User: How can a nanobody grip a site where oily side chains on strands lie among charged groups and polar loops? The target is a PknH-like extracellular domain-containing protein from Mycobacteroides, possibly just one domain of it.

Target sequence: MVANSAVNTLLLAPATINTIMGTTNLVAPPSETYSRALRPGTFTPQECAGSFLPGEDNTYSAFNGGPSGIAVQAIHEPVSPRSHNVLQVVSTFADADAARKFFDQRVADWGSCDGKIVTLRNDDGSADKARIGPTSVKEDINYLTVTNPDPAADGMVCQRAITTVANVVIDTRTCAKDITTQAIDIARQIRQTVH

Starting nanobody: QVQLQESGGGLVQAGGSLRLSCAASGTTVIPYFSGWYRQAPGKERELVAGIFSDGSTRYADSVKGRFTISRDNAKNTVYLQMNSLKPEDTAVYYCAVGLSKRPSLSPFGSYWGQGTQVTVSS

Structure prediction before any mutation:
Amino acid sequence: MVANSAVNTLLLAPATINTIMGTTNLVAPPSETYSRALRPGTFTPQECAGSFLPGEDNTYSAFNGGPSGIAVQAIHEPVSPRSHNVLQVVSTFADADAARKFFDQRVADWGSCDGKIVTLRNDDGSADKARIGPTSVKEDINYLTVTNPDPAADGMVCQRAITTVANVVIDTRTCAKDITTQAIDIARQIRQTVH
Amino acid sequence: QVQLQESGGGLVQAGGSLRLSCAASGTTVIPYFSGWYRQAPGKERELVAGIFSDGSTRYADSVKGRFTISRDNAKNTVYLQMNSLKPEDTAVYYCAVGLSKRPSLSPFGSYWGQGTQVTVSS
């Protein structure tokens, strides 16, 4: 079992993320590392927010007020242009049953959002649209692909992955042009560190 | 849908000037970030100049003092004034915008133009 105060120790180091992404220069800015869920703006439909963004606050807090502990970290190039975006979210719950129930609800929501377009209206007035792909499983890790429905898009794709182990839920997203299994690989490596 | 149209590229002699324009259509949102990037054959794409919604700017060291980025919010257009051009400035120049302050959260808010060729002859 992982103590709430140790949840941040489960995050993979930037060097490990670079290895997984096939890059050398990605960083984790301190200003984008959080001990709380993310509040980027308003999702429509809200029930699909978790399919796009790991650690989204309305989704997480709707389950019994949310996890007992949480760590969120963004990893990307230090300056523009950013061609790789990684989110690692790890959460701790009171026990393994609570973590499993939270995970099961996220997977159910993912399934109900297959094929839907989700709109994020950010706090700064900007908007983004995402098409949610079907959910699949590899190595006991649930994953899906999120695409930009705008035909002018530059080919960036996001992979979401989620899994649970002991009292921990691991919820990841990787975005790049050449996504294959990177979000799954991050989730797997975090899972392997939980005893 | 958002589209970016570059114009103003071409052939110019060393020491000359060009002004690049990038007009955004399909949105009324003023981008948080607008930038000009360039890619020479066999090289990686690099940031040349950027301008943020608060008016602050960034420049590659190789162009400081020669290039100026500016933005007309009414026209949703960003400009790159390129003076004292050198053969080393030869590249395809791309316009890009990021609509979100937090692209780590909303990664699909970045858009790119198709590019305009700039060739500086010696």
């Amino acid at each position: 079992m992982v103590a709430n105060s140790a949840v941040n120790t489960l995050l993979l180091a930037p060097a490990t993320i670079n290895t997984i992404m096939g890059t050398t220069n990605l960083v984790a800015p301190p200003s984008e590392t959080y001990s709380r869920a993310l509040r980027p703006g308003t999702f429509t439909p809200q029930e699909c927010a978790g399919s796009f963004l790991p650690g989204e606050d309305n989704t997480y807090s709707a389950f019994n007020g949310g996890p007992s502990g949480i760590a969120v970290q963004a990893i990307h190039e230090p300056v523009s242009p950013r061609s790789h975006n990684v989110l690692q979210v790890v959460s701790t719950f009171a026990d393994a049953d609570a973590a499993r129930k939270f995970f099961d609800q996220r997977v159910a929501d993912w399934g109900s959002c297959d094929g839907k377009i989700v709109t994020l209206r950010n706090d700064d007035g900007s908007a983004d649209k995402a098409r949610i792909g079907p959910t699949s499983v590899k190595e006991d890790i649930n994953y899906l692909t999120v695409t930009n429905p705008d035909p002018a898009a530059d080919g960036m794709v996001c992979q979401r992955a989620i899994t649970t182990v002991a009292n921990v839920v691991i919820d990841t997203r990787t975005c790049a042009k050449d996504i294959t299994t990177q979000a799954i690989d991050i989730a797997r490596q975090i899972r392997q560190t939980v005893h | 849908q958002v589209q970016l149209q570059e114009s103003g590229g071409g052939l110019v002699q060393a020491g000359g000037s060009l002004r690049l324009s990038c007009a955004a259509s399909g949105t009324t949102v003023i981008p948080y970030f607008s930038g000009w990037y360039r890619q020479a054959p066999g090289k990686e794409r690099e940031l040349v100049a950027g301008i943020f919604s608060d008016g602050s700017t960034r420049y590659a060291d190789s162009v400081k003092g020669r290039f100026t980025i500016s933005r007309d919010n009414a026209k949703n257009t960003v400009y790159l004034q390129m003076n004292s051009l050198k053969p080393e400035d030869t590249a395809v120049y791309y316009c890009a915008v990021g609509l979100s302050k937090r692209p780590s959260l909303s990664p699909f808010g970045s858009y790119w133009g198709q590019g305009t060729q700039v060739t500086v002859s010696s």

Advisor: It has to cover nonpolar surface while leaving buried polar groups with hydrogen-bond partners. None of these nanobodies has been made or assayed, so structures and outcomes alike are predictions. Numbering runs sequentially along each chain, without an antibody scheme.

User: In the binder's CDR3, Phe108 lies against target residues including Phe52, Val146, Met156 and Cys158, and its backbone bonds to Asp128. What does F108H do?

Advisor: Predicted binding is weaker, and the model cannot place this design reliably. Histidine is probably too polar for that largely oily pocket. Phe108 stays.

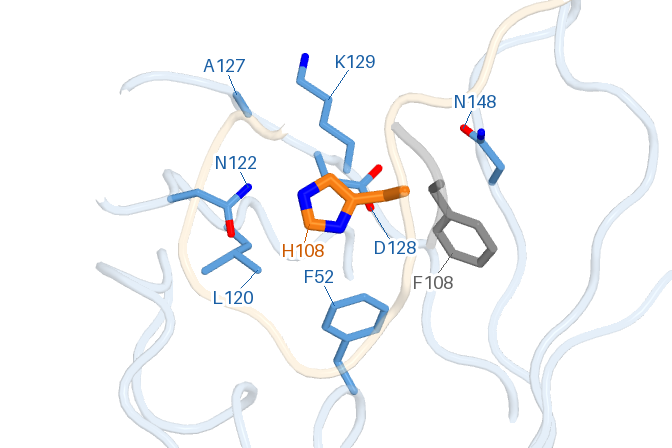
F108H laid onto the earlier pose, with the old side chain gray, the new one orange, and target residues including Phe52, Asp128 and Asn148 blue. Only one of the repeated predictions is pictured each time, with dashes for its possible hydrogen bonds; the description keeps to bonds found in a majority of the models.

User: What about R58L with G109R? Binder Arg58, in CDR2, grazes target Val79, while Gly109, in CDR3, grazes target Asp128.

Advisor: Computed binding goes down. With no dependable structure and two simultaneous swaps, the cause is unclear. The starting design remains the running best.

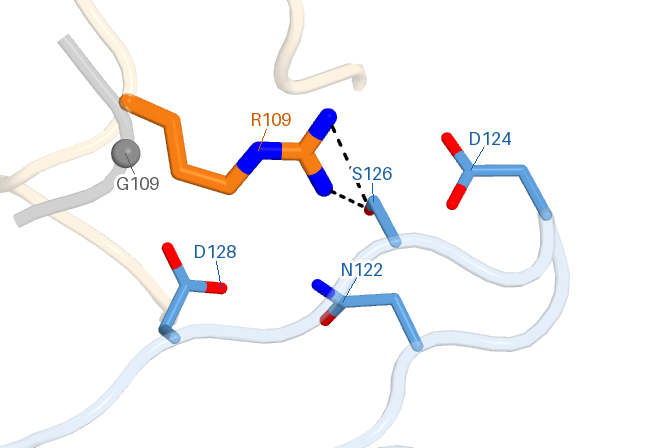
G109R near target Asn122, Asp124, Ser126 and Asp128.

User: Binder Ser110, in CDR3, has no steady partner on the target. How does S110L fare?

Advisor: This swap is predicted to boost binding. Leu110 rests against target Pro81 and makes backbone hydrogen bonds with Asp154. Binder Tyr111 gains a bond to target Asn148, though some contacts elsewhere disappear. Leucine may settle this stretch into a shape that lets its backbone pair with the target. S110L is carried forward.

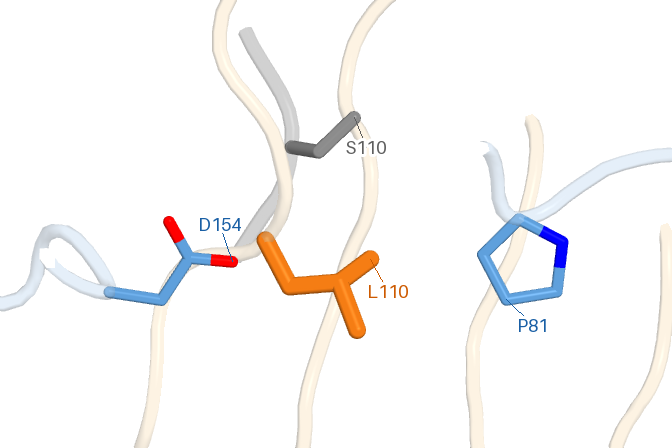
S110L beside target Pro81 and Asp154.

User: And adding P107Y with G109R? In the binder's CDR3, Pro107 nestles among target Phe52, Asn85, Cys158, Arg173 and Cys175, while Gly109 now brushes target Asp154 and Met156.

Advisor: Predicted affinity decreases sharply, and no reliable pose emerges. Both swaps add bulk and may crowd the loop, but this design cannot separate their effects. Neither is kept.

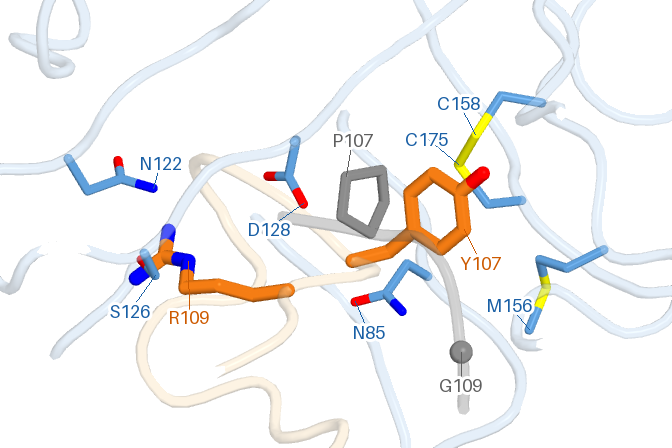
P107Y and G109R with target Asn85, Asp128, Met156, Cys158 and Cys175.

User: Binder Phe33, in CDR1, leans on target Pro81. What happens with F33G?

Advisor: Predicted binding is much weaker, with no trustworthy placement. Aromatic rings pack well against proline, and glycine likely gives up that surface while loosening the backbone. Phe33 stays.

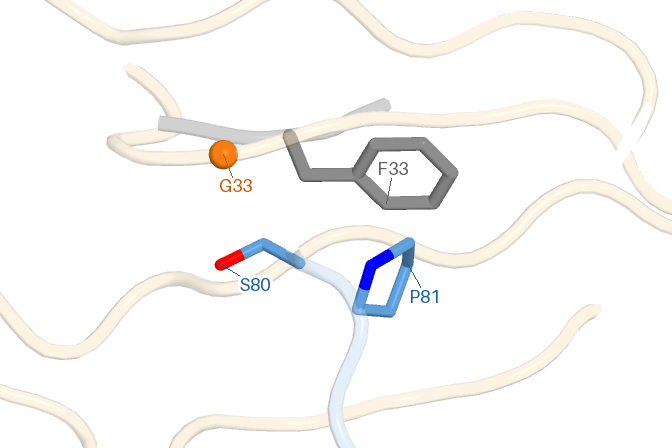
F33G beside target Ser80 and Pro81.

User: Suppose F33Y comes with L110T. Both original binder residues touch target Pro81, and Leu110 also bonds to target Asp154.

Advisor: The pair is predicted to diminish binding. Tyr33 keeps the Pro81 contact and hydrogen-bonds to the backbone of target Ser80, but Thr110 only skims Pro81 and Asp154. Losing the Asp154 bonds may outweigh the gain, although neither swap is isolated here. Both are dropped.

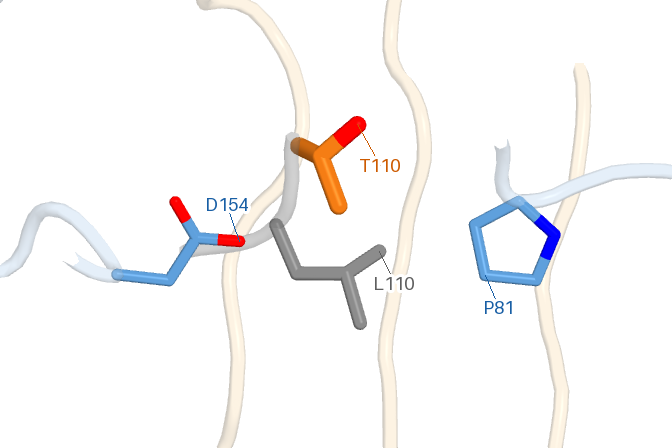
L110T beside target Pro81 and Asp154.

User: What of P103V with S104V, in CDR3? Binder Pro103 contacts target His76 and Arg82. Binder Ser104 touches target Leu87 and bonds to Glu32 and, through its backbone, Arg173.

Advisor: Predicted affinity increases. Val103 meets target His76 and Asn85, Val104 meets target Leu38, Leu53 and Leu87, and both backbones bond to Arg173. Covering those leucines plausibly repays the lost Glu32 bond, but the credit belongs to the pair. Both join S110L in the running best.

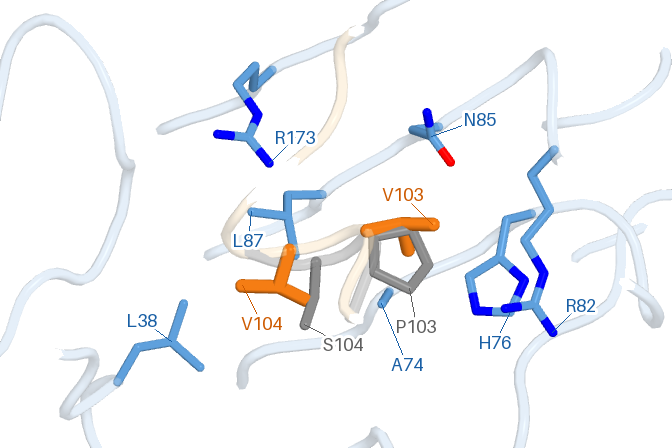
P103V and S104V among target Leu38, His76, Asn85, Leu87 and Arg173.

User: Binder Val29, in CDR1, sits against target Gly125 and Ser126. What does V29R do?

Advisor: Computed binding goes up. Arg29 retains the Ser126 contact and forms a salt bridge with target Asp128. Its length and positive charge probably let it use a carboxylate that valine cannot. V29R is carried forward too.

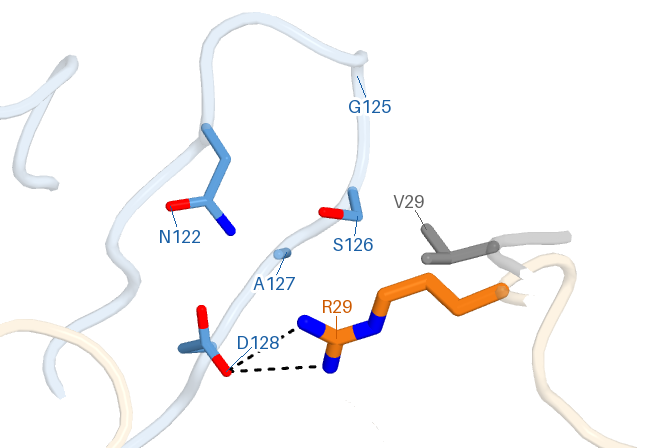
V29R near target Gly125, Ser126 and Asp128.

User: How about G109R alone? Binder Gly109 still makes only glancing contact with target Asp154 and Met156.

Advisor: Predicted affinity is far lower, and the model finds no convincing arrangement. Sparse contact need not mean spare room: the loop may require glycine's small size or its unusual backbone angles. Gly109 stays.

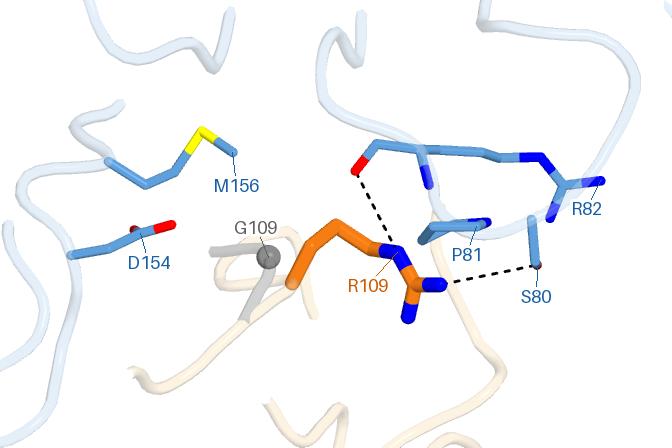
G109R near target Pro81, Arg82, Asp154 and Met156.

User: In the running best, binder Val104 touches target Leu87 and bonds through its backbone to Arg173. What does V104I change?

Advisor: Predicted binding is essentially unchanged. Ile104 preserves both interactions and also reaches target Ala74. The extra carbon seems to fit without offering a clear benefit, so valine is retained.

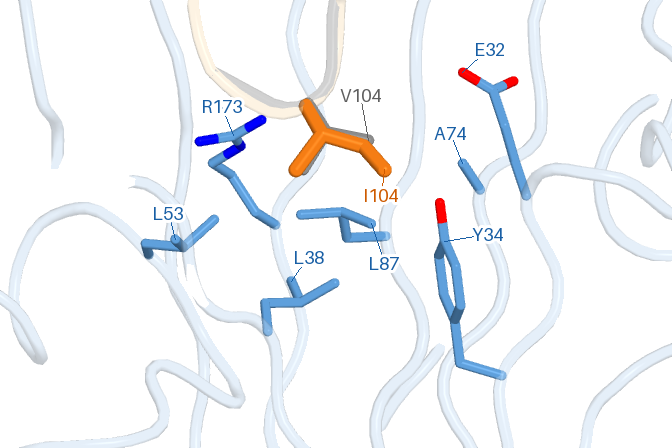
V104I among target Leu38, Leu53, Ala74, Leu87 and Arg173.

User: And P107T? Binder Pro107 lies against target Phe52, Cys158, Arg173 and Cys175, with a backbone bond to Asn85.

Advisor: Predicted affinity decreases. Thr107 keeps the same packing partners but loses the Asn85 bond. Proline's ring may hold the backbone in position for that bond, and may suit these mostly nonpolar neighbours better than a hydroxyl does. Pro107 stays.

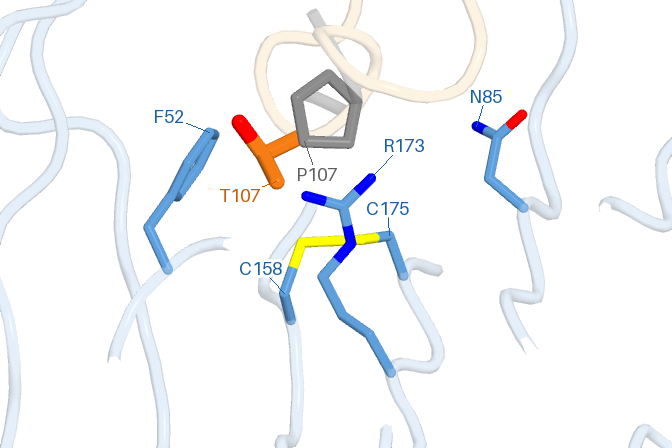
P107T among target Phe52, Asn85, Cys158, Arg173 and Cys175.

User: What does F33N do where binder Phe33 meets target Pro81?

Advisor: Computed binding goes down steeply, leaving no dependable pose to inspect. Asparagine shares glycine's outcome without being as flexible, which suggests that the missing ring matters in both designs. The swap is dropped.

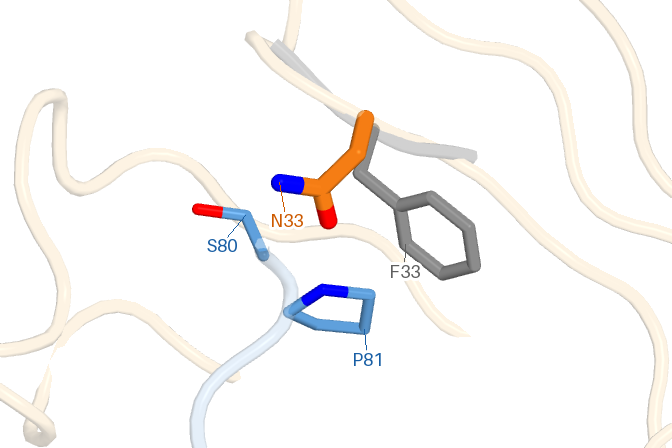
F33N laid onto the earlier pose, beside target Ser80 and Pro81.

User: How does V104Y fare, given binder Val104's contact with target Leu87 and its backbone bond to Arg173?

Advisor: It is predicted to diminish binding. Tyr104 touches target Leu38, Pro40 and Leu87, but the Arg173 bond is gone. Serine, valine and isoleucine all keep that bond, so the large ring probably displaces the backbone. Val104 stays.

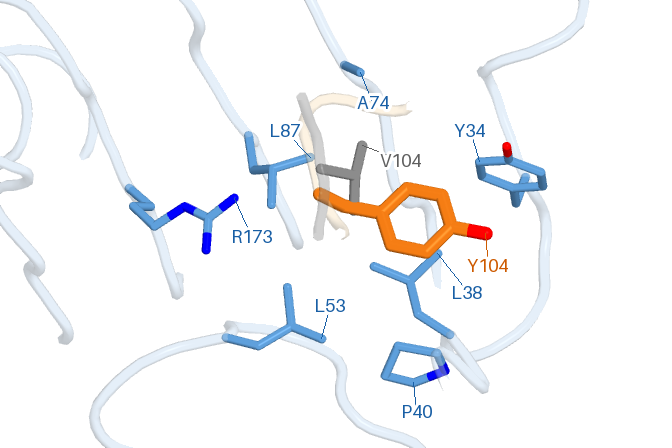
V104Y among target Leu38, Pro40, Leu87 and Arg173.

User: What about P107Y by itself, replacing the binder proline that bonds to target Asn85 and sits against Phe52, Cys158, Arg173 and Cys175?

Advisor: Predicted binding is far weaker. Tyr107 merely brushes target Asn85, Met156 and the two cysteines, and binder Ser106 loses its bond to target Asp128. Tyrosine appears too large for a recess that threonine can still occupy. The running best stands.

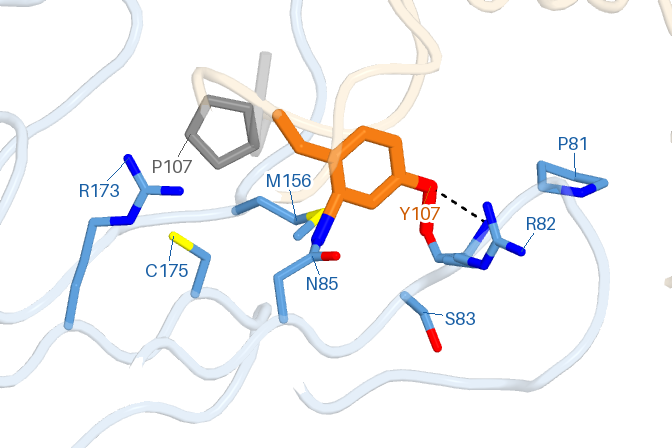
P107Y near target Asn85, Met156, Arg173 and Cys175.

User: Binder Leu110 now engages the target through its backbone bonds to Asp154. What does L110T do alone?

Advisor: Predicted affinity is much lower. Thr110 touches target Pro81 but lacks the Asp154 bonds, as serine does at this position. The side chain likely matters through the backbone shape it favors, which neither small polar residue seems to reproduce. Leu110 stays.

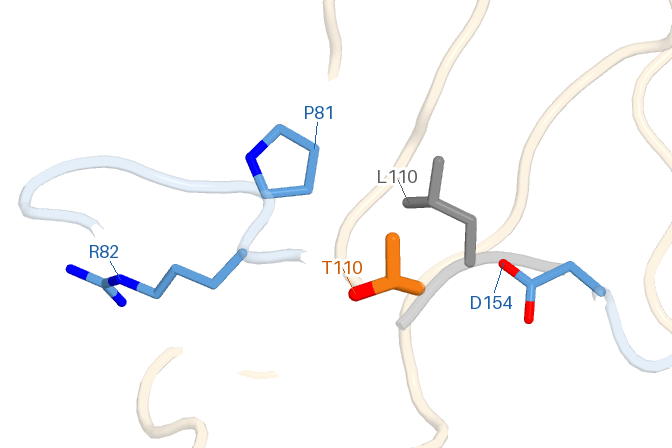
L110T near target Pro81, Arg82 and Asp154.

User: Binder Arg29 contacts target Ser126 and pairs with Asp128. What follows from R29T?

Advisor: Computed binding goes down. Thr29 rests on target Gly125, with no salt bridge. Binder Arg102 gains one with target Asp123, apparently without making up the loss. Like valine, threonine is short and uncharged, which supports a role for the Asp128 pairing. Arg29 stays.

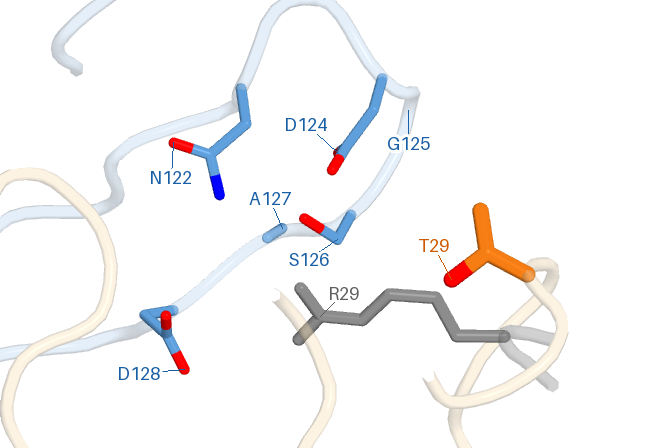
R29T near target Gly125, Ser126 and Asp128.

User: Which design is best overall?

Advisor: The one carrying V29R, P103V, S104V and S110L. Its predicted binding is far stronger than the starting nanobody's, and its interface is modelled with confidence.

Its sequence: QVQLQESGGGLVQAGGSLRLSCAASGTTRIPYFSGWYRQAPGKERELVAGIFSDGSTRYADSVKGRFTISRDNAKNTVYLQMNSLKPEDTAVYYCAVGLSKRVVLSPFGLYWGQGTQVTVSS

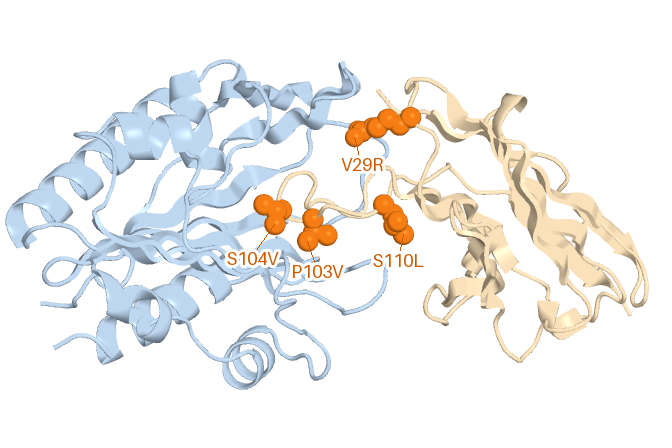
The whole complex, with the target pale blue, the binder pale orange, and the side chains changed by V29R, P103V, S104V and S110L as orange spheres.

User: What does this target want from a binder?

Advisor: The predictions favor a CDR3 that combines snug nonpolar packing with backbone hydrogen bonds. Binder Pro107 and Phe108 cover the patch around target Phe52 and Cys158, with glycine preferred over arginine at binder position 109. Valines at binder positions 103 and 104 are favored as a pair, bonding through their backbones to target Arg173, and isoleucine is tolerated at 104. Leucine at binder position 110 appears to support backbone pairing with target Asp154.

In CDR1, they favor an aromatic ring at position 33 against target Pro81, and a long, positive side chain at 29 that reaches target Asp128.

On the binder, they disfavor tyrosine at 104 or 107, threonine at 29, 107 or 110, histidine at 108, and removal of the ring at 33. Added side-chain contact is a poor trade in these predictions when it costs a backbone bond to target Asp154 or Arg173.